# Design review: a minibinder for rubrerythrin

The target is rubrerythrin from Bacillaceae.

Target sequence: MYYVNPNSYNQLYRVYEGTYKQVSQAILEAIKGEAAAINFYSRLVKEAPNAKHKKDIAHALEDEKVHLQQFIQLFTTLTGKQPTYQVMQTQYSSYKEGLERAYEDELEAYEDYRNAYLLTQNLAVRDVFFRAMTDEIEHAIRFGFLRSSLS

Starting binder sequence: MTESEKQLSIATELFADMLRPLGVSPDEVEELAREFAREAKRRLDATDEDPDDEDVAVRIFKAVLIEILARVR

A model of the two together, with the target as the first chain:
């Protein structure tokens, strides 16, 4: 039988607190990314040259609205607080550049959400990030098709 | 070249783009991309739905990507 050193409890608490902060920060970064994507895709969809482009961009936009709601709910549940953040505006100078940026942003979002998914064993957190990251795969495919259709 | 063939090529490049930032070696990227292309084509050929329909292709490509990515750690 082993005694647990009081300093071991403090070390476990610090490890647990660090993981909690990493997870809540990852959710906050996801909220910021989703809000930025909603702003970006809301502008980009208005520039769509035809119904096919509009449909694909609108699909991604509606998914990002759902993701934002899910991440805000997750953040509020875990922290007891409403998230505070600024909505960043994506800059681009042409529709074609916008599609390229959207494609790159979706790949980056996939990578970030996968890292967050791997960060924790909390099933509720993992479920939200897994759904979001798999949707980002689909969005990257759609933006990839749209980007290629302009060449 | 059919629409599904163009879409498969694009999705295969995308998969490679997804793997490189994850630290997957160049040789493994090529191997996994070939595996994706083979399996995605197999499903496109086997489907009763129209493989040139973008939504059909997207559903198939997404499913194959998810299955292969689940094995990447």
């Amino acid at each position: 039988m082993y005694y647990v050193n009081p300093n071991s409890y403090n070390q476990l608490y610090r490890v647990y607190e660090g993981t909690y902060k990493q997870v809540s920060q990852a959710i906050l970064e996801a909220i910021k990314g989703e809000a930025a994507a909603i702003n970006f895709y809301s502008r980009l969809v208005k520039e769509a040259p035809n119904a096919k482009h509009k449909k694909d961009i609108a699909h991604a936009l509606e998914d990002e609205k759902v993701h934002l709601q899910q991440f805000i709910q997750l953040f509020t549940t875990l922290t007891g607080k409403q998230p505070t953040y600024q909505v960043m505006q994506t800059q681009y100078s042409s529709y074609k550049e916008g599609l390229e940026r959207a494609y790159e942003d979706e790949l980056e979002a996939y990578e970030d959400y996968r890292n967050a998914y791997l960060l924790t064993q909390n099933l509720a957190v993992r479920d939200v990030f897994f759904r979001a990251m798999t949707d980002e795969i689909e969005h990257a495919i759609r933006f990839g098709f749209l980007r290629s259709s302009l060449s | 070249m059919t629409e599904s063939e163009k879409q498969l090529s694009i999705a295969t490049e995308l998969f490679a783009d997804m793997l490189r930032p994850l630290g997957v070696s160049p040789d493994e990227v090529e191997e996994l991309a070939r595996e994706f292309a083979r399996e995605a084509k197999r499903r496109l050929d086997a489907t009763d739905e129209d493989p040139d329909d973008e939504d059909v292709a997207v559903r198939i490509f997404k499913a194959v990507l998810i299955e292969i990515l689940a094995r990447v750690r």

Every structure and binding outcome here is a computed prediction, and none has been tested by experiment.

## Round 1: L22T and L65K

The variant with binder swaps L22T and L65K has far lower predicted affinity than the starting design, which is the current lead. It has no reliable modelled placement on the target, so only the old contacts can guide an explanation.

The binder's L22, in a loop, rests against the target's R114, and its L65, in helix 3, lies on the target's I137 and I141. Lysine would bring a charge to those greasy isoleucines with nothing to neutralize it, while threonine shortens the reach toward R114. Either could be responsible, and both are dropped.

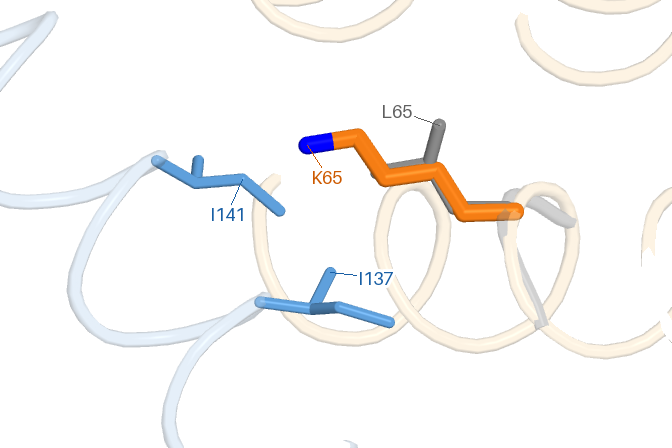
L65K near the target's I137 and I141, with the variant laid onto the earlier pose, the old side chain in gray, the new one in orange and target residues in blue. Here and below, any dashes link polar atoms that lie close in one sampled model; only those that persist from model to model count as bonds in the text.

## Round 2: Q7I and K62H

With Q7I and K62H, the binder's modelled hold on the target is much weaker than the current lead's.

In helix 1, isoleucine touches the target's F145 just as Q7 does. The larger change is in helix 3, where K62 lies against the target's T134 and E138 and forms salt bridges with D135 and E138. Histidine hydrogen-bonds to the T134 backbone and touches I137 and E138, but it is shorter and mostly uncharged, and the bridges disappear. The binder's F61 and L65 also leave the target's I141, and its E54 loses a salt bridge to R142. Removing the charge from an acidic patch is the likeliest cause, though Q7I may contribute. Neither swap is kept.

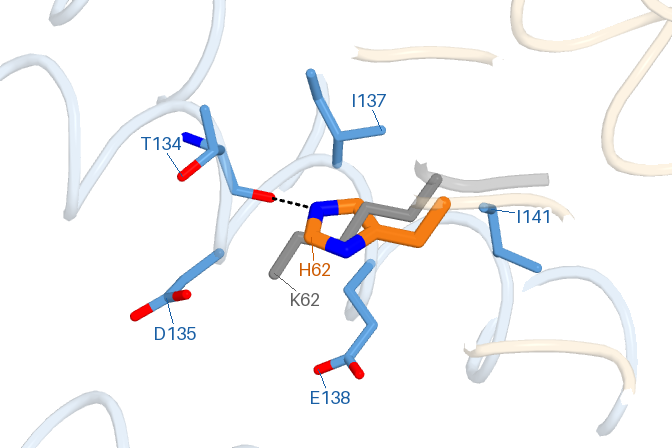
K62H with the target's T134, D135, I137, E138 and I141.

## Round 3: E3D and E54K

Next to the current lead, the E3D and E54K variant is predicted to bind the target worse.

Binder position 3 makes no lasting contact with either side chain. E54, in helix 3, forms salt bridges with the target's K52 and R142 and touches F145, although it sits near the like-charged D56. Lysine turns that clash into a salt bridge and still touches F145, but it gives up the original bridges and lies against the positive K52. This mixed patch appears to suit an acid better, and the lead stays as it is.

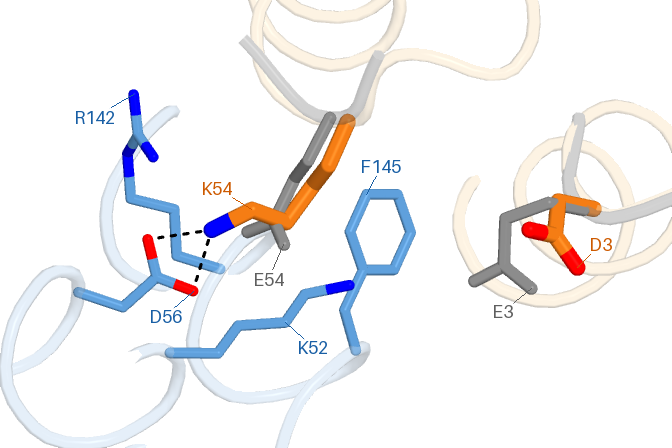
E54K and E3D, shown with the target's K52, D56, R142 and F145.

## Round 4: I66N and L69Y

Consider I66N with L69Y. Relative to the current lead, the binder's computed affinity is sharply lowered, and the model cannot settle on a bound position.

Both swaps are in helix 3, where I66 sits against the target's T134 and L69 against Y110. Asparagine replaces a nonpolar surface with a polar amide that is less suited to a helix, and tyrosine may be too bulky beside the target's own ring. These explanations are tentative without a pose, and both swaps are discarded.

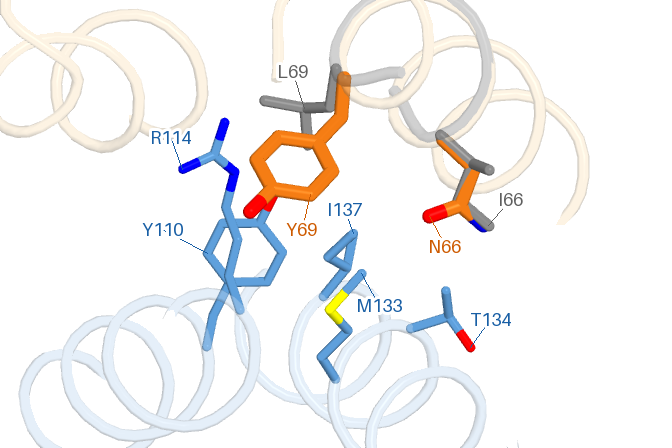
L69Y and I66N, laid onto the earlier pose, with the target's Y110, R114, M133, T134 and I137.

## Round 5: Q7A

Q7A alone hurts predicted binding compared with the current lead.

Alanine still touches the target's F145, but a methyl group probably covers less of the ring than glutamine does. Elsewhere, the binder's E54 loses its salt bridge to the target's R142. The lead keeps Q7.

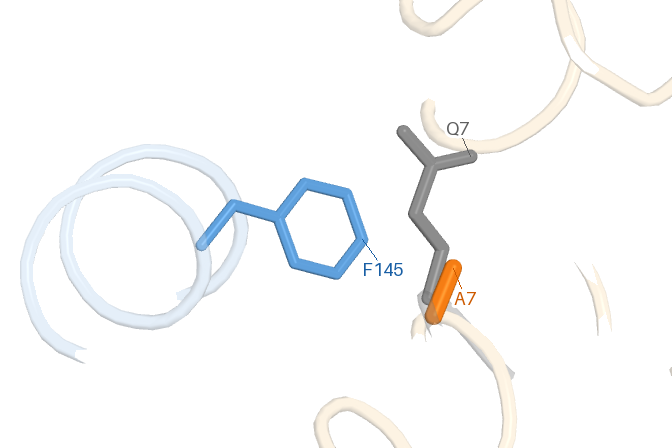
Q7A beside the target's F145.

## Round 6: Q7Y

The Q7Y variant has higher predicted affinity than the current lead and takes its place.

The partner is again the target's F145, now met by a broad aromatic side chain. Tyrosine outperforming glutamine, and glutamine outperforming alanine, suggests that covering this ring is useful. The bridge from the binder's E54 to the target's R142 is lost here too, so that loss alone is unlikely to explain the Q7A result.

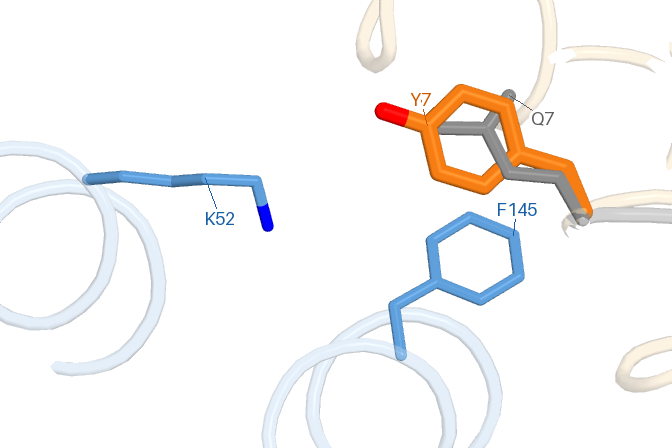
Q7Y with the target's K52 and F145.

## Round 7: P21R and V58I

With P21R and V58I, the binder's computed hold on the target is about the same as the current lead's.

The loop residue P21 only grazes the target's E111, whereas arginine reaches Y103, E104 and L107 and forms a salt bridge with E104. In helix 3, isoleucine keeps V58's contacts with the target's R142 and F145 and exchanges E138 for I141.

Helix 1 contacts shift as well. The binder's A11 meets the target's F145, and I10 leaves G144. Its L14 gains G144 and a backbone hydrogen bond with Y103 but leaves A140 and I141. The gains and losses may simply cancel, and neither swap is carried forward.

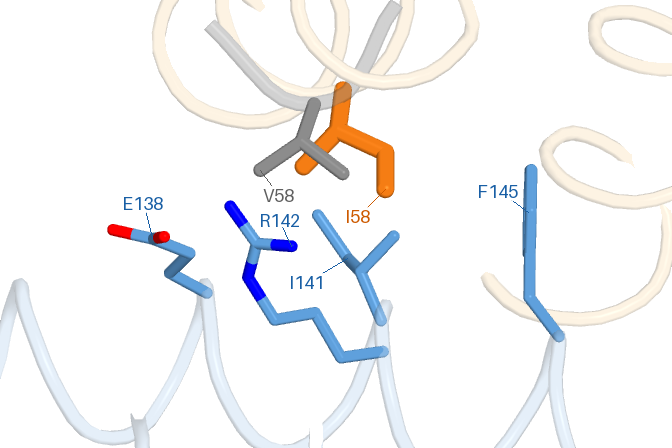
V58I with the target's E138, I141, R142 and F145.

## Round 8: P21R

Next to the current lead, the variant with P21R alone is expected to bind about equally well.

This time arginine lies against the target's L107 without bridging to E104. The bridge of round 7 therefore looks undependable, as is common for a long, flexible side chain. The two rounds also suggest that V58I has little net effect. The lead retains P21.

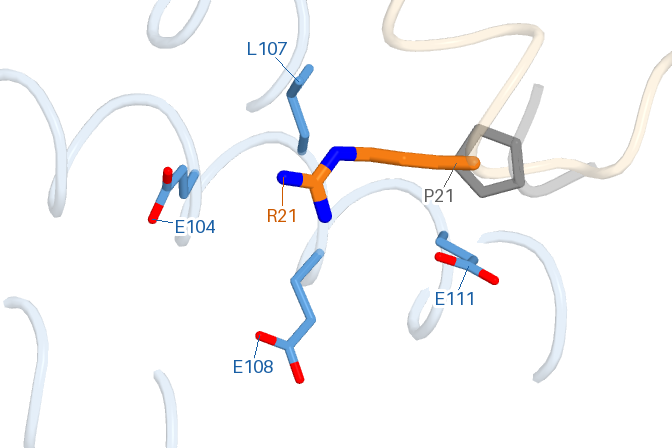
P21R with the target's E104, L107, E108 and E111.

## Round 9: D17F and L22W

Consider D17F with L22W. The binder's predicted affinity falls far below that of the current lead.

In helix 1, D17 hydrogen-bonds to the target's Y103. Phenylalanine cannot make that bond and rests on L107 instead. Tryptophan at 22 keeps the contact with the target's R114, reaches M133 and hydrogen-bonds to Y110. The binder's I66 gains the target's F130, and E54 regains its bridge to R142.

However, the binder's I10, L65 and L69 part from the target's S148, I141 and Y110, respectively. The large rings may unseat the helices, or the missing Y103 bond may be the main cost. Both swaps are set aside.

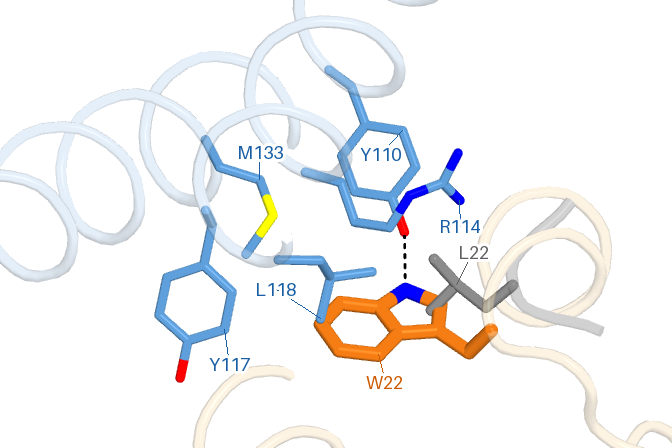
L22W with the target's Y110, R114, Y117, L118 and M133, with the old binder laid onto the new pose.

## Round 10: L14W

L14W severely hurts modelled binding relative to the current lead.

The binder's L14, in helix 1, fits against the target's Y103, A140 and I141. Tryptophan keeps these partners and adds a hydrogen bond to Y103, while the binder's P21 settles against the target's E111. But I10, a helical turn away, loses the target's G144 and S148. The indole is probably too large for the site and props helix 1 away from the surface, which a new hydrogen bond does not make up for. The swap is dropped.

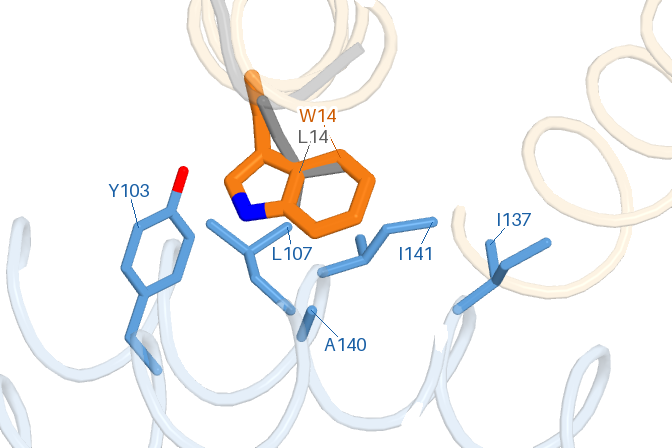
L14W with the target's Y103, L107, I137, A140 and I141.

## Round 11: P21H and L22A

The variant with P21H and L22A has much lower predicted affinity than the current lead.

Histidine makes fuller contact with the target's E111 than proline does, but alanine loses R114 and only brushes E111. Since position 21 accepts arginine, suspicion falls on the loss of leucine's nonpolar reach, although histidine is never tested alone. The lead keeps its loop.

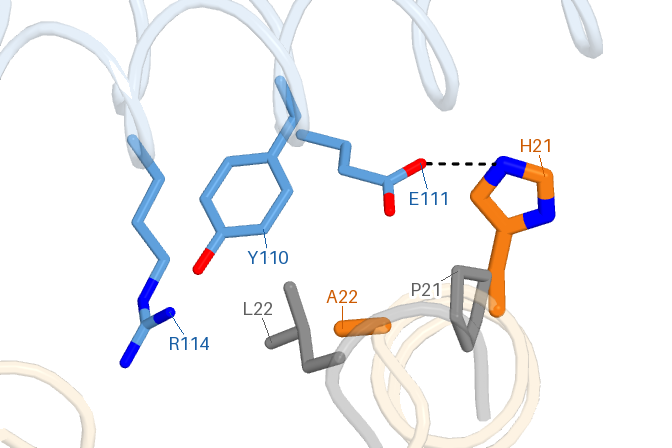
L22A and P21H with the target's Y110, E111 and R114.

## Round 12: V58A and F61Y

With V58A and F61Y, the binder's computed hold is far weaker than the current lead's.

V58 fills the space against the target's E138, R142 and F145, whereas alanine loses these and scarcely reaches I141. Nearby in helix 3, tyrosine preserves F61's contact with F145. The binder's L14 gains the target's L107, and its R73 loses a backbone hydrogen bond with R114. A gap at position 58 would fit the earlier tolerance of isoleucine, but the added hydroxyl at 61 could also be costly. Neither swap is kept.

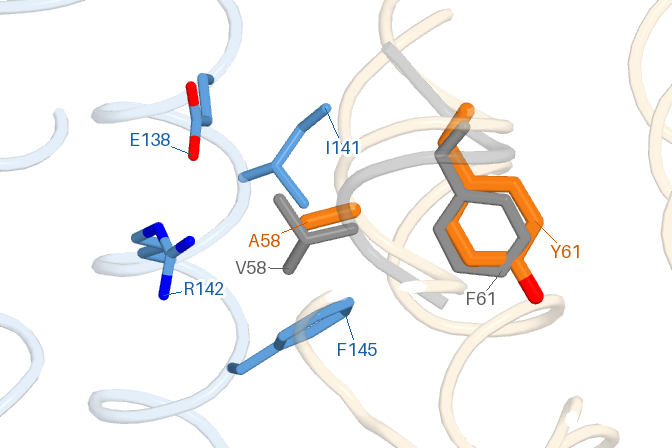
V58A and F61Y with the target's E138, I141, R142 and F145.

## Round 13: E5D and L14V

Next to the current lead, the E5D and L14V variant is predicted to bind better, and both swaps are carried forward.

Binder position 5 has no stable contact before or after. Valine keeps L14's partners on the target, Y103, A140 and I141, with less bulk. Meanwhile the binder's D17 comes to rest against the target's Y103, L22 reaches E111, and L69 reaches I137. A smaller residue at 14 may let the surfaces close together, consistent with the tryptophan result, though an indirect effect of E5D cannot be excluded.

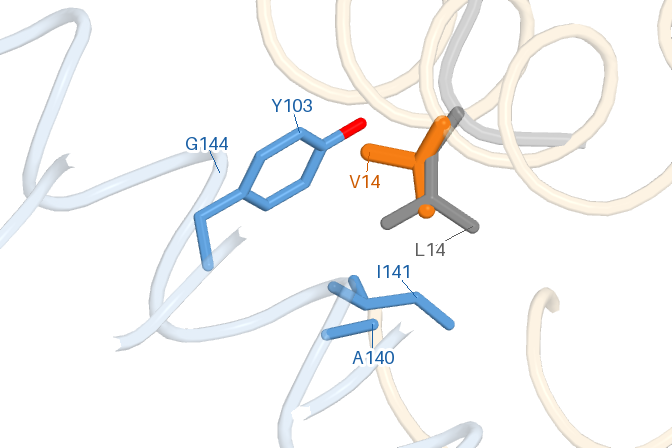
L14V with the target's Y103, A140, I141 and G144.

## Round 14: M18I and L65A

Consider M18I with L65A. Relative to the current lead, the modelled affinity is raised, and this variant becomes the lead.

In helix 1, isoleucine keeps M18's contacts with the target's Y110 and I137 but gives up L107. Alanine at 65 leaves the target's I141 and only skims I137. The binder's D17 now meets L107, and P21 settles on E111.

Trimming these side chains may again allow closer seating, but neither swap can be credited separately. Evidently position 65 can do without leucine in this setting, so any harm from lysine in round 1 more likely comes from its charge or length.

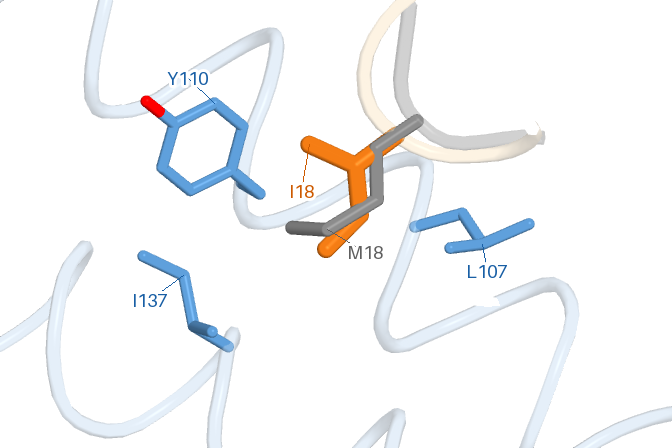
M18I with the target's L107, Y110 and I137.

## Round 15: I66M

I66M neither helps nor hurts predicted binding appreciably against the current lead.

Methionine lies on the target's T134 just as isoleucine does and finds no new partner. Either nonpolar shape seems adequate, and the lead keeps I66.

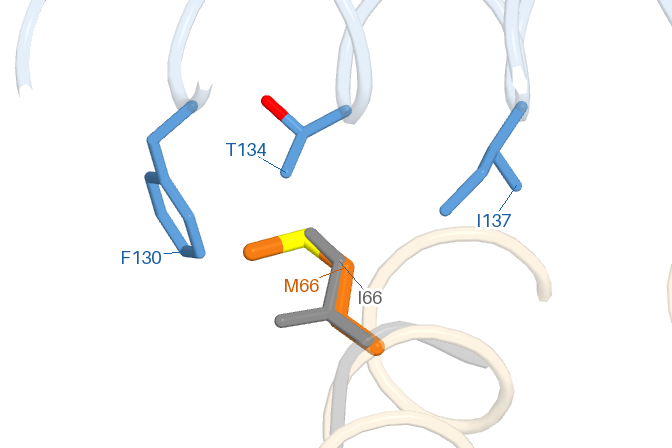
I66M with the target's F130, T134 and I137.

## Round 16: Y7Q and V72L

The variant with Y7Q and V72L has predicted affinity similar to the current lead's.

Glutamine still touches the target's F145. Near the binder's C-terminus, V72 makes a backbone hydrogen bond with the target's R114, while leucine makes only glancing contact there. The contacts do not explain why undoing Q7Y costs nothing evident. Tyrosine may matter less after the later swaps, or V72L may compensate. Neither swap is adopted.

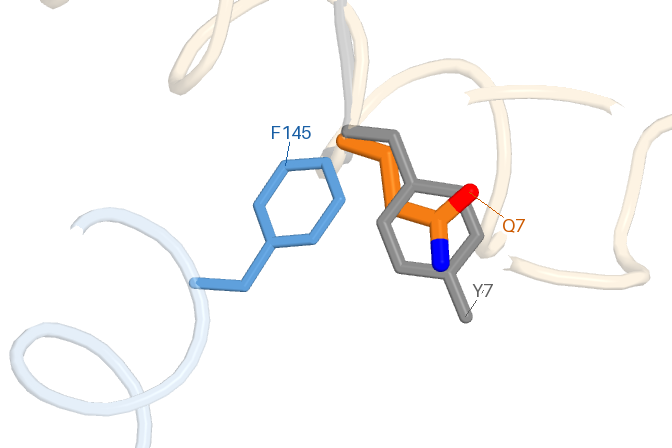
Y7Q beside the target's F145.

## The resulting design

The best design overall is the round 14 lead, carrying E5D, Q7Y, L14V, M18I and L65A. It is predicted to bind far better than the starting design, with a confidently modelled interface.

Final binder sequence: MTESDKYLSIATEVFADILRPLGVSPDEVEELAREFAREAKRRLDATDEDPDDEDVAVRIFKAVAIEILARVR

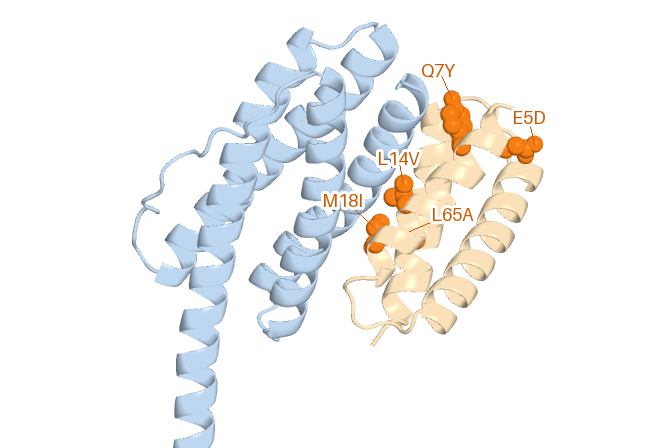
The final complex, with the target in pale blue, the binder in pale orange and the side chains that differ from the start as orange spheres.

## What this target wants from a binder

The predictions favor compact nonpolar side chains over the target's helical surface at Y103, Y110, I137, A140 and I141. The binder supplies V14, I18 and L69 there, with a small A65 alongside and I10 lying across the target's G144, F145 and S148. The target's F145 is also covered by the binder's Y7, V58 and F61. Position 58 accepts valine or isoleucine, and tyrosine at 7 helps in at least one background. Isoleucine or methionine at 66 serves against the target's T134.

Around this core, the models favor matched polar groups. The binder's K62 pairs with the target's D135 and E138, its E54 with K52, and its D55 with K55 and R142, while its D17 hydrogen-bonds to Y103. Leucine at 22, against the target's Y110, E111 and R114, is worth keeping, since every variant that replaces it fares far worse, though always with a second swap.

The clearest things to avoid are tryptophan at binder position 14 and alanine at 7. Paired swaps also caution against charge at 65, loss of charge at 62, reversal at 54, alanine at 58, asparagine at 66 and large rings at 17, 22 or 69. Overall, the predictions favor a close fit of both binder helices over extra contacts from any one long or bulky side chain.